# Minibinder design against thiol reductase thioredoxin

The target is thiol reductase thioredoxin from a Marinimicrobia bacterium, possibly a single domain of it.

Target sequence: MITDHDSYTWFPKQYDAYHPDLNGFDSTNLKKISIKIFMGTWCHDSKREVPRLYKILDELYYDYENFEIIGLTKDKKGYFQDYATFGITNTPTFIFYRGDIEIGRIIEKPVGTLESHIQNILKGKL

Starting binder: DEELEEAIEILEFMYENAKRRGNSKPRLRKFYIMLATQVKEDEEYRERLREIYEKFKKELEEN

Predicted structure:
């Protein structure tokens, strides 16, 4: 079995432990969605929410064509020279786009469960 | 250092998880993660991480 990795970092452990409730989740709009994730491995909220997001997207069979994870330093600077145009103040920040239009973002912690917050963004209720 | 090892382990997990779940090839086209440290700029560290990422991305696309 491939499950004997007790030496895993926090990422696989958080991923494996999270069991999102996707009953009734409408994934119809997900095909059109690009996602940018700003995180730091030094950040407790990033260590919790980023693996959870990845788990949710896997369970929804997201195709990851326009999916990016950008790591930031502790002073919230990154390698991308234009990172400042995204207005990142806290980590993690998950930004959801339809085409080139931002339709919502989740900053630090979701409102409710992560999957319900995402659903609300996709439905335009935020 | 610790941040490099964490980034490599995340990339390795994403690679192995994509293989295990059997996601369609078009859906696993591109991942990447890029980390920097506040304490030290290390171009070799960033280059190593990019190389590992591109290796995994290419292997997923070829399958």
């Amino acid at each position: 079995m491939i499950t004997d990795h007790d030496s895993y970092t926090w990422f696989p452990k958080q991923y494996d432990a999270y069991h999102p409730d996707l009953n009734g989740f409408d994934s119809t709009n997900l095909k059109k969605i690009s996602i940018k994730i700003f995180m730091g491995t030094w950040c407790h909220d990033s260590k919790r929410e980023v693996p959870r997001l990845y788990k949710i997207l896997d369970e929804l069979y997201y195709d990851y064509e326009n999916f990016e994870i950008i790591g930031l330093t502790k002073d919230k600077k990154g390698y991308f020279q234009d990172y400042a145009t995204f207005g990142i103040t806290n980590t993690p920040t998950f930004i959801f786009y339809r085409g080139d239009i931002e339709i919502g973002r989740i900053i630090e912690k979701p409102v409710g469960t992560l999957e319900s917050h995402i659903q609300n963004i996709l439905k335009g209720k935020l | 250092d610790e941040e490099l090892e964490e980034a490599i382990e995340i990339l390795e997990f994403m690679y192995e998880n994509a293989k295990r779940r059997g996601n369609s090839k078009p859906r696993l086209r591109k991942f990447y993660i890029m980390l920097a440290t506040q304490v030290k700029e290390d171009e070799e560290y960033r280059e190593r991480l990019r190389e590992i990422y591109e290796k995994f991305k290419k292997e997923l696309e070829e399958n």

All structures and binding outcomes here are computed predictions, not measurements.

## The start of helix 2 and the helix 1 face

Trial 1 makes Pro26→Ser in helix 2 of the starting binder, where the proline has no stable target contact. The result is a predicted gain in binding. Ser26 only grazes target Glu65, but the binder shifts and its Arg27 reaches target Tyr54, Asp58 and Tyr64, so the benefit may be indirect. This variant becomes the parent, the best design so far, from which trials are made and against which they are judged.

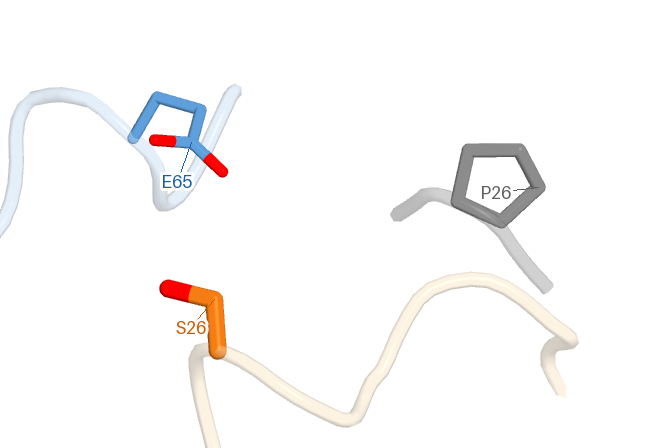
Pro26→Ser near target Glu65, with the old binder overlaid on the new pose; the old side chain is gray, the new one orange and target residues blue. These views use one predicted model apiece and draw its polar contacts as dashes; a bond that most other predictions lack is treated as absent in the text.

Trial 2 combines Phe13→His + Lys30→Leu + Arg46→Lys. In the parent, Phe13 lies against target Phe11, Pro12 and Tyr15, Lys30 hydrogen-bonds to the target backbone at Tyr64 and Phe67, and Arg46 rests on target Tyr79 and Phe80. The variant is predicted to bind far worse and cannot be placed reliably. Lost nonpolar packing or backbone bonds could be responsible, but the substitutions cannot be separated.

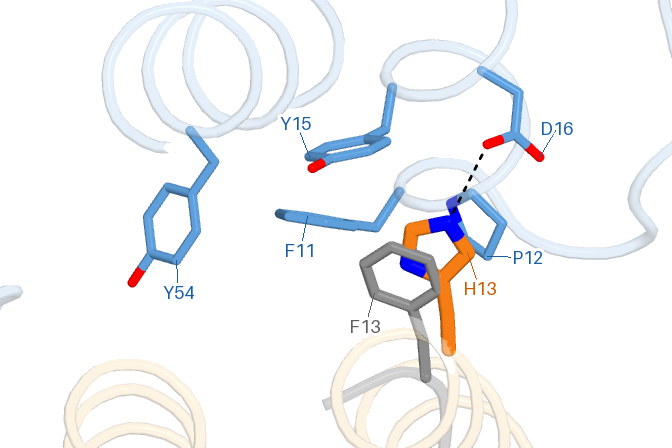
Phe13→His among target Phe11, Pro12, Tyr15 and Tyr54.

Trial 3, Glu5→Met, replaces a negative charge lying close to target Asp4. It is predicted to be neutral. Met5 finds no lasting partner, and any repulsion it relieves is probably minor.

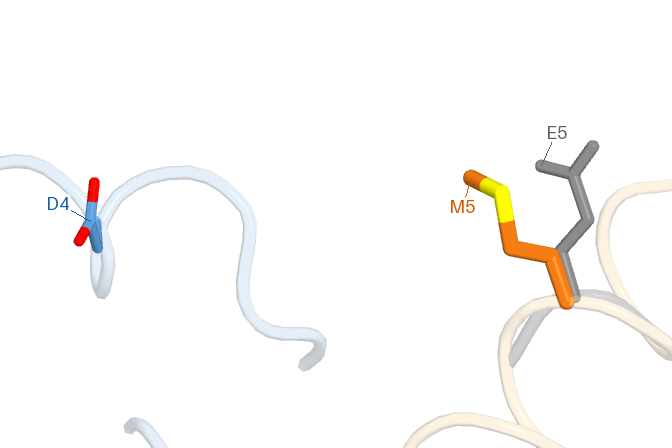
Glu5→Met beside target Asp4.

## Helix 2 and the loop that follows

Trial 4 tests Glu41→Gly in the loop, where the glutamate brushes target Tyr79. Predicted binding is about unchanged. Gly41 has no steady contact, and nearby binder residues gain some interactions while losing others, which may balance out.

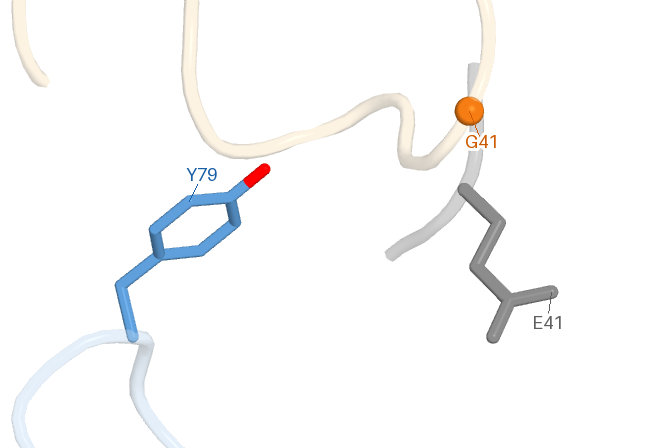
Glu41→Gly beside target Tyr79.

In trial 5, Leu35→Asp replaces a helix 2 residue in marginal contact with target Thr41. The substitution is predicted to be tolerated, with no gain. The pose shifts and Asp35 does not engage the target, suggesting that the leucine contributes little.

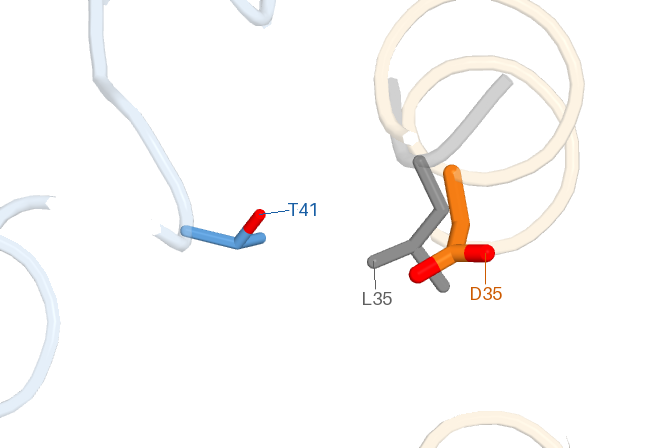
Leu35→Asp near target Thr41.

Trial 6 makes Lys40→Val. This loop lysine lies along target Thr73 and Tyr79 and forms a salt bridge with Asp75. A large predicted loss follows. Valine keeps none of these contacts, and helix 2 loses interactions with target Tyr64 and Gly71. A short, uncharged side chain probably cannot anchor the loop in this parent.

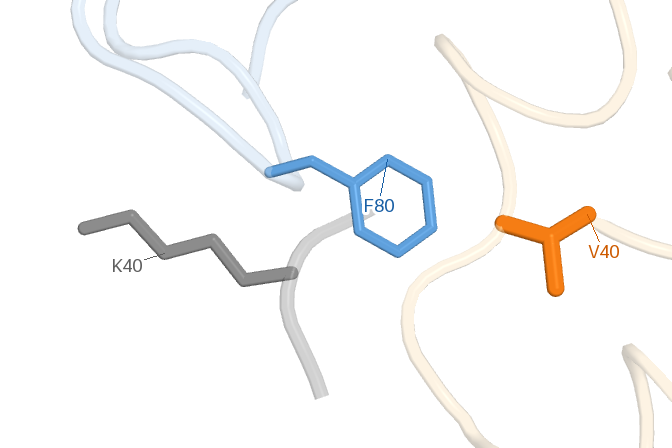
Lys40→Val with target Phe80, the old binder overlaid on the new pose.

Trial 7, Met34→Gln, alters a helix 2 residue seated against target Met39, Ile69 and Gly71. The variant is predicted to bind more weakly. Gln34 still reaches Met39 and Ile69 but not Gly71, and binder Phe31 loses target Phe67. Although similar in length to methionine, polar glutamine likely suits this hydrophobic patch less well.

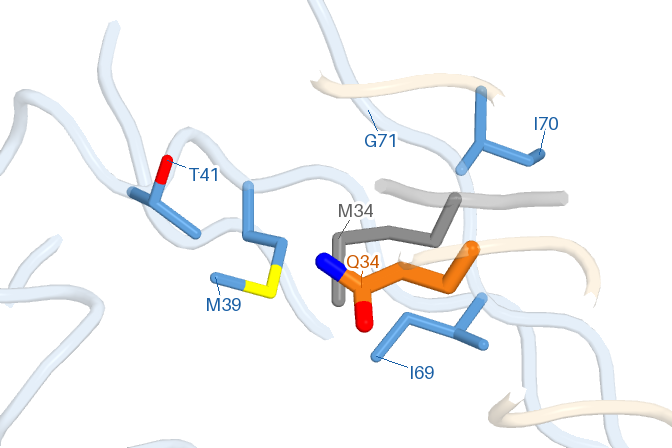
Met34→Gln facing target Met39, Ile69 and Gly71.

Trial 8 combines Glu9→Ile + Arg21→His + Gln38→Leu. Binder Glu9 hydrogen-bonds to the backbone of target Thr9, Arg21 pairs with target Asp58, and Gln38 hydrogen-bonds to target Thr41 while touching Gly71. The set is predicted to be deleterious. Ile9 meets target Ser7, His21 only skims Asp58, and Leu38 keeps just Gly71. Each position gives up polar interactions, so any of them could contribute.

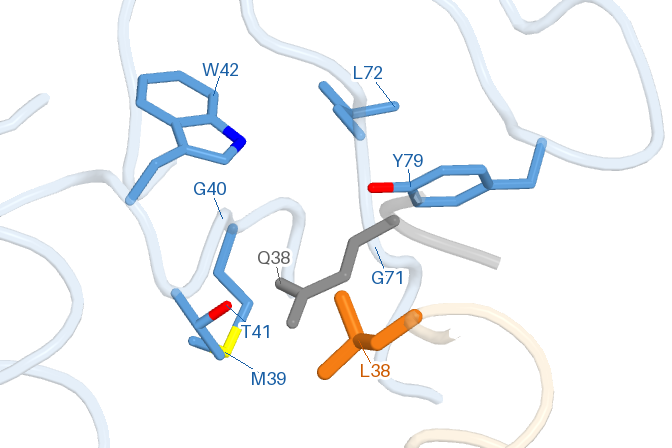
Gln38→Leu near target Thr41, Gly71 and Tyr79.

Trial 9 combines Arg27→Ile + Thr37→Phe + Gln38→Glu. Binder Arg27 contacts target Tyr54 and Tyr64 and forms a salt bridge with Asp58. Thr37 bonds to the target backbone at Gly71 and touches Phe80, while Gln38 bonds to target Thr41. The set is predicted to be beneficial and becomes the parent. Ile27 nestles among target Tyr54, Tyr64 and Phe67, Glu38 bonds to the Gly71 backbone, and Phe37 lightly touches target Tyr79. The backbone of binder Val39 gains a bond to Tyr79, while Lys40 gives up its salt bridge. Nonpolar packing in the aromatic cluster is a plausible cause, though no substitution is tested alone.

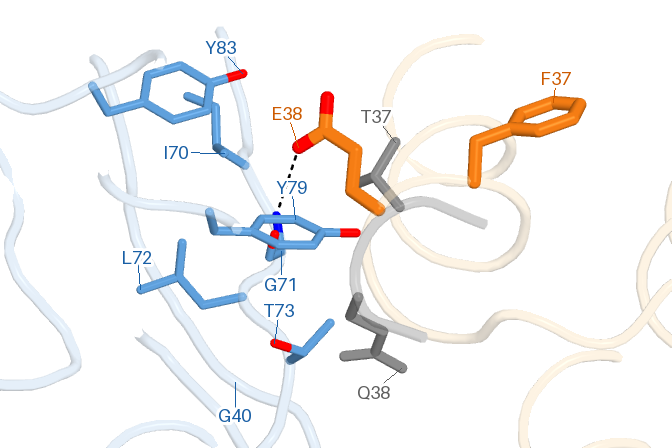
Thr37→Phe + Gln38→Glu near target Ile70, Gly71, Tyr79 and Tyr83.

## The surface around target Phe11 and Phe67

Trial 10 makes Glu9→Asp + Asn23→His + Lys30→Arg. In the new parent, Glu9 touches target Tyr8 and bonds to the Thr9 backbone, loop residue Asn23 has no regular partner, and Lys30 lies against target Phe67. The predicted loss is large, and no dependable bound arrangement emerges. Asp9 and Arg30 both preserve charge, so reach or shape may matter, but there are no contacts to confirm this.

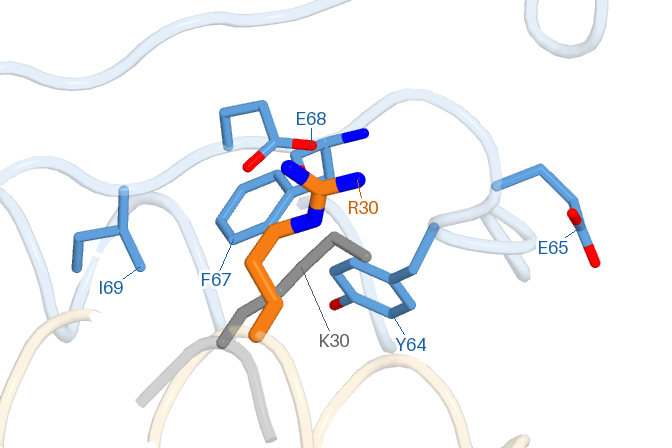
Lys30→Arg near target Tyr64, Glu65 and Phe67, with the variant overlaid on the parent's pose.

Trial 11 tests Met14→Gln + Lys30→Tyr + Phe31→Leu. Binder Met14 touches target Phe11 and Tyr54, Lys30 meets target Phe67, and Phe31 covers target Phe11, Phe67 and Ile69. Together they are predicted to be severely damaging. The binder again has no reliable placement, perhaps because the nonpolar face shared by its first two helices is disrupted. The share of each substitution is unknown.

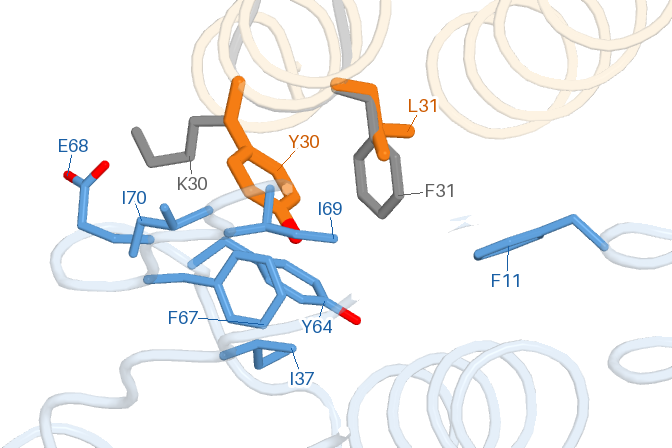
Lys30→Tyr + Phe31→Leu near target Phe11, Phe67 and Ile69, with the variant overlaid on the parent's pose.

## Around target Trp10

Trial 12, Glu6→Thr, changes a helix 1 residue that lies against target Thr9 and Trp10 and hydrogen-bonds to the tryptophan. The variant is predicted to bind much more weakly. Thr6 touches target Trp10 and Thr41 but makes no such bond. Glutamate's combination of length and a hydrogen-bond acceptor may be what fits here.

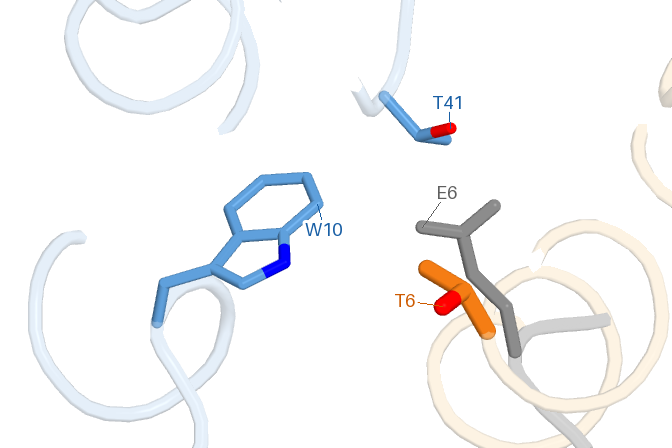
Glu6→Thr with target Trp10 and Thr41, the old binder overlaid on the new pose.

Trial 13 combines Glu6→Lys + Ile27→Val + Met34→Trp. Binder Glu6 bonds to target Trp10, Ile27 sits in the target's aromatic cluster, and Met34 rests on target Ile69 and Gly71. The outcome is a predicted loss. Lys6 moves to target Ser7 and Tyr8, Val27 no longer reaches target Phe67, and Trp34 spreads across target Trp10, Met39, Thr41 and Ile69. That wider footprint may be a poor fit itself, or may fail to offset the other substitutions.

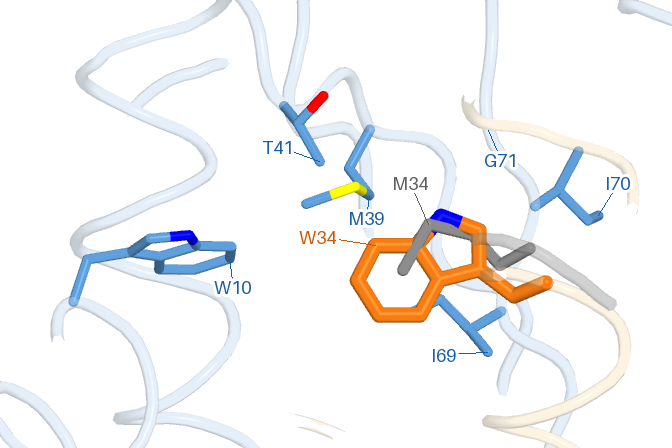
Met34→Trp among target Trp10, Met39, Thr41 and Ile69.

## Around target Tyr15, Tyr54 and Asp58

Trial 14 makes Arg21→Gln near the end of helix 1. The arginine forms salt bridges with target Asp58 and Glu59 and bonds to the Asp58 backbone. This variant is predicted to bind far worse. Gln21 stays against Asp58 without those interactions. As with His21 earlier, the likely shortcoming is the lack of a long, positively charged side chain at an acidic patch.

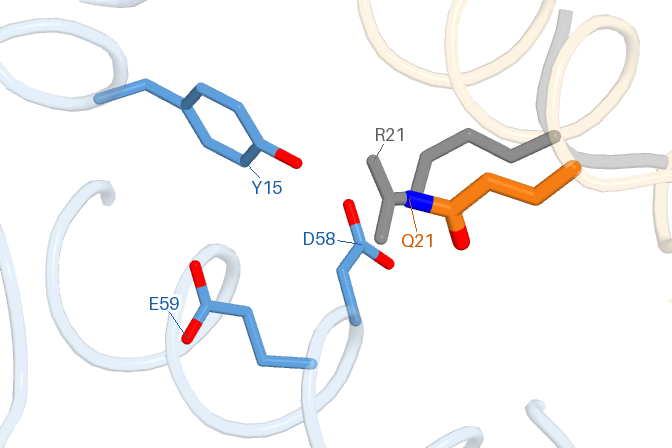
Arg21→Gln with target Tyr15, Asp58 and Glu59.

In trial 15, Asn23→Gln lengthens a loop residue with no persistent target contact. The effect is predicted to be neutral, and the parent stays. Gln23 hydrogen-bonds to target Tyr54 and Asp58, but such bonds may do little more than replace bonds to water.

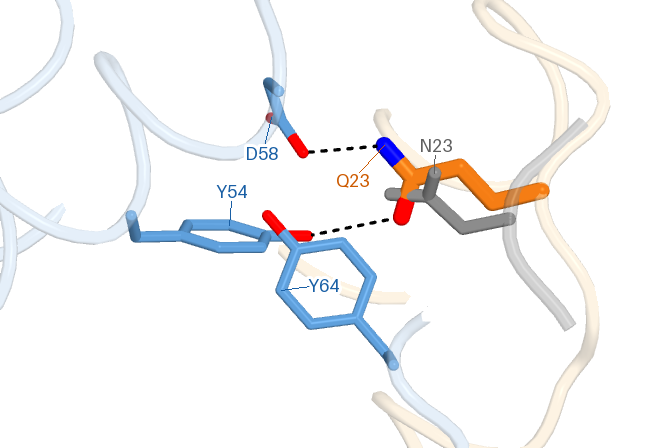
Asn23→Gln with target Tyr54, Asp58 and Tyr64.

Trial 16, Phe13→Tyr, adds a hydroxyl to the helix 1 ring that sits among target Phe11, Pro12, Tyr15 and Tyr54. It is predicted to be strongly deleterious. Tyr13 keeps the other partners but loses Tyr54, and binder Glu6 and Lys30 lose packing as well. The site seems to prefer a wholly nonpolar ring, which would also fit the His13 variant.

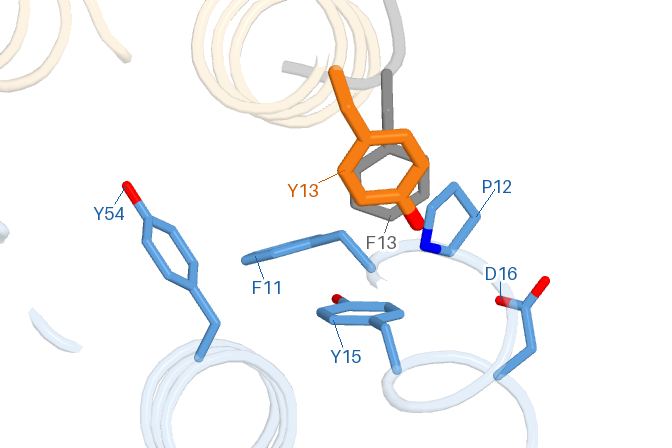
Phe13→Tyr among target Phe11, Pro12, Tyr15 and Tyr54.

## The start of helix 1 and target Tyr8 to Pro12

Trial 17 tests Glu9→Ala, where the glutamate touches target Tyr8 and bonds to the Thr9 backbone. A large predicted loss results. Ala9 retains only Tyr8, and the binder shifts, parting its Glu6 from target Trp10 and its Met14 from target Phe11. Alanine is probably too small to compensate for the missing bond.

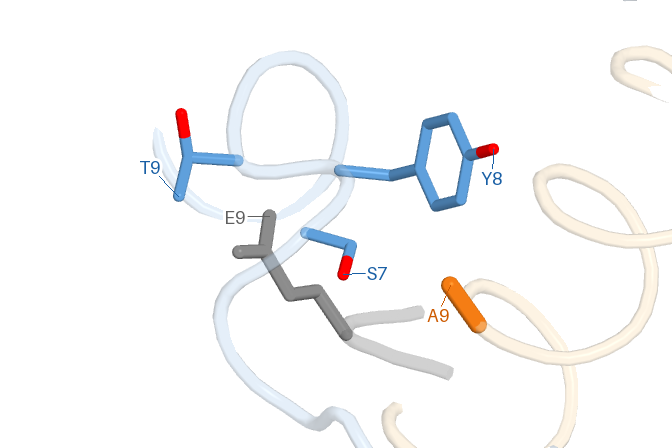
Glu9→Ala beside target Ser7, Tyr8 and Thr9.

Trial 18 tests Glu9→Val, replacing the same glutamate next to target Tyr8 and Thr9. The variant is predicted to bind more tightly and becomes the parent. Val9 fits against target Tyr8, Thr9 and Pro12, and binder Glu38 gains a hydrogen bond to target Tyr83. Compact, branched packing apparently more than repays the lost backbone bond. The similar Ile9 in trial 8 came with other substitutions and an earlier parent, so it is not a clean comparison.

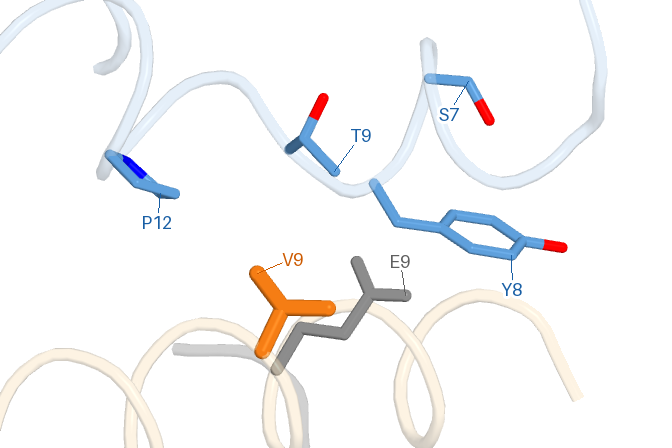
Glu9→Val beside target Tyr8, Thr9 and Pro12.

Trial 19, Glu6→Asp, shortens the side chain that leans on and hydrogen-bonds to target Trp10. It is predicted to be highly damaging. Asp6 keeps the bond and also touches target Thr41, but the pose moves and binder Val9 loses target Thr9 and Pro12. Bonding over a shorter reach may pull helix 1 out of position.

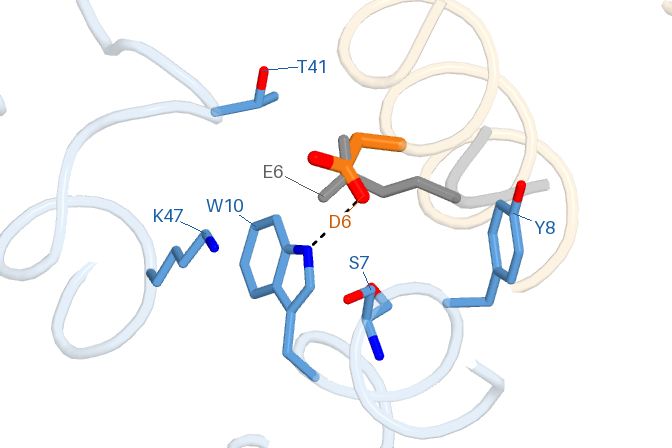
Glu6→Asp near target Tyr8, Trp10 and Thr41.

## The whole interface

The best design comes from trial 18 and carries Glu9→Val + Pro26→Ser + Arg27→Ile + Thr37→Phe + Gln38→Glu. It is predicted to bind far better than the starting binder, with a confidently modelled interface.

Final binder: DEELEEAIVILEFMYENAKRRGNSKSILRKFYIMLAFEVKEDEEYRERLREIYEKFKKELEEN

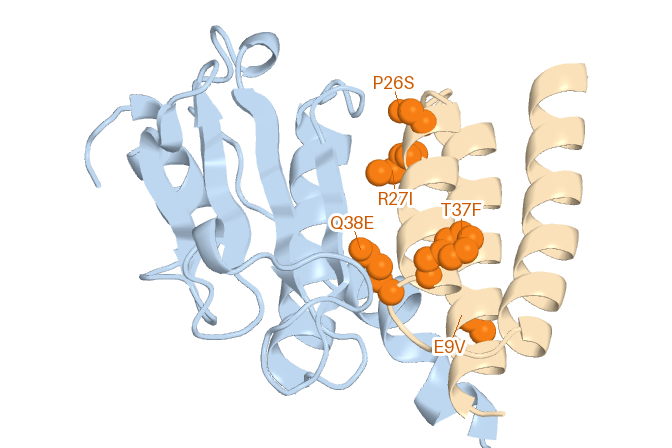
The final complex, with the target pale blue, the binder pale orange and side chains that differ from the start as orange spheres.

The predictions favor a nonpolar face spanning binder helices 1 and 2. On helix 1, Val9, Ile10, Phe13 and Met14 cover the target from Tyr8 to Pro12, along with Tyr15 and Tyr54. On helix 2, Ile27 and Phe31 meet the aromatics around target Phe67, and Met34 lies on target Met39 and Ile69. Single substitutions support a compact branched residue at binder position 9, phenylalanine at 13 and a nonpolar chain such as methionine at 34.

Around this face, the predictions favor polar residues with enough reach: binder Glu6 for target Trp10, and binder Arg21 for target Asp58 and Glu59. Serine is preferred to proline at binder position 26, where it ends up bonding to target Glu65. Binder Lys30 bonds to the target backbone around Phe67, Phe37 rests on target Phe80, and Glu38 bonds to target Gly71 and Tyr83. These three, like positions 14, 27 and 31, are tested only in combinations.

The predictions argue against shortening binder Glu6, shrinking position 9 to alanine, adding polarity at 13 or 34, and removing the charge at 21. Valine at 40 is also disfavored, at least where the lysine pairs with target Asp75. The substitutions tried alone at binder positions 5, 23, 35 and 41 make little difference to predicted binding.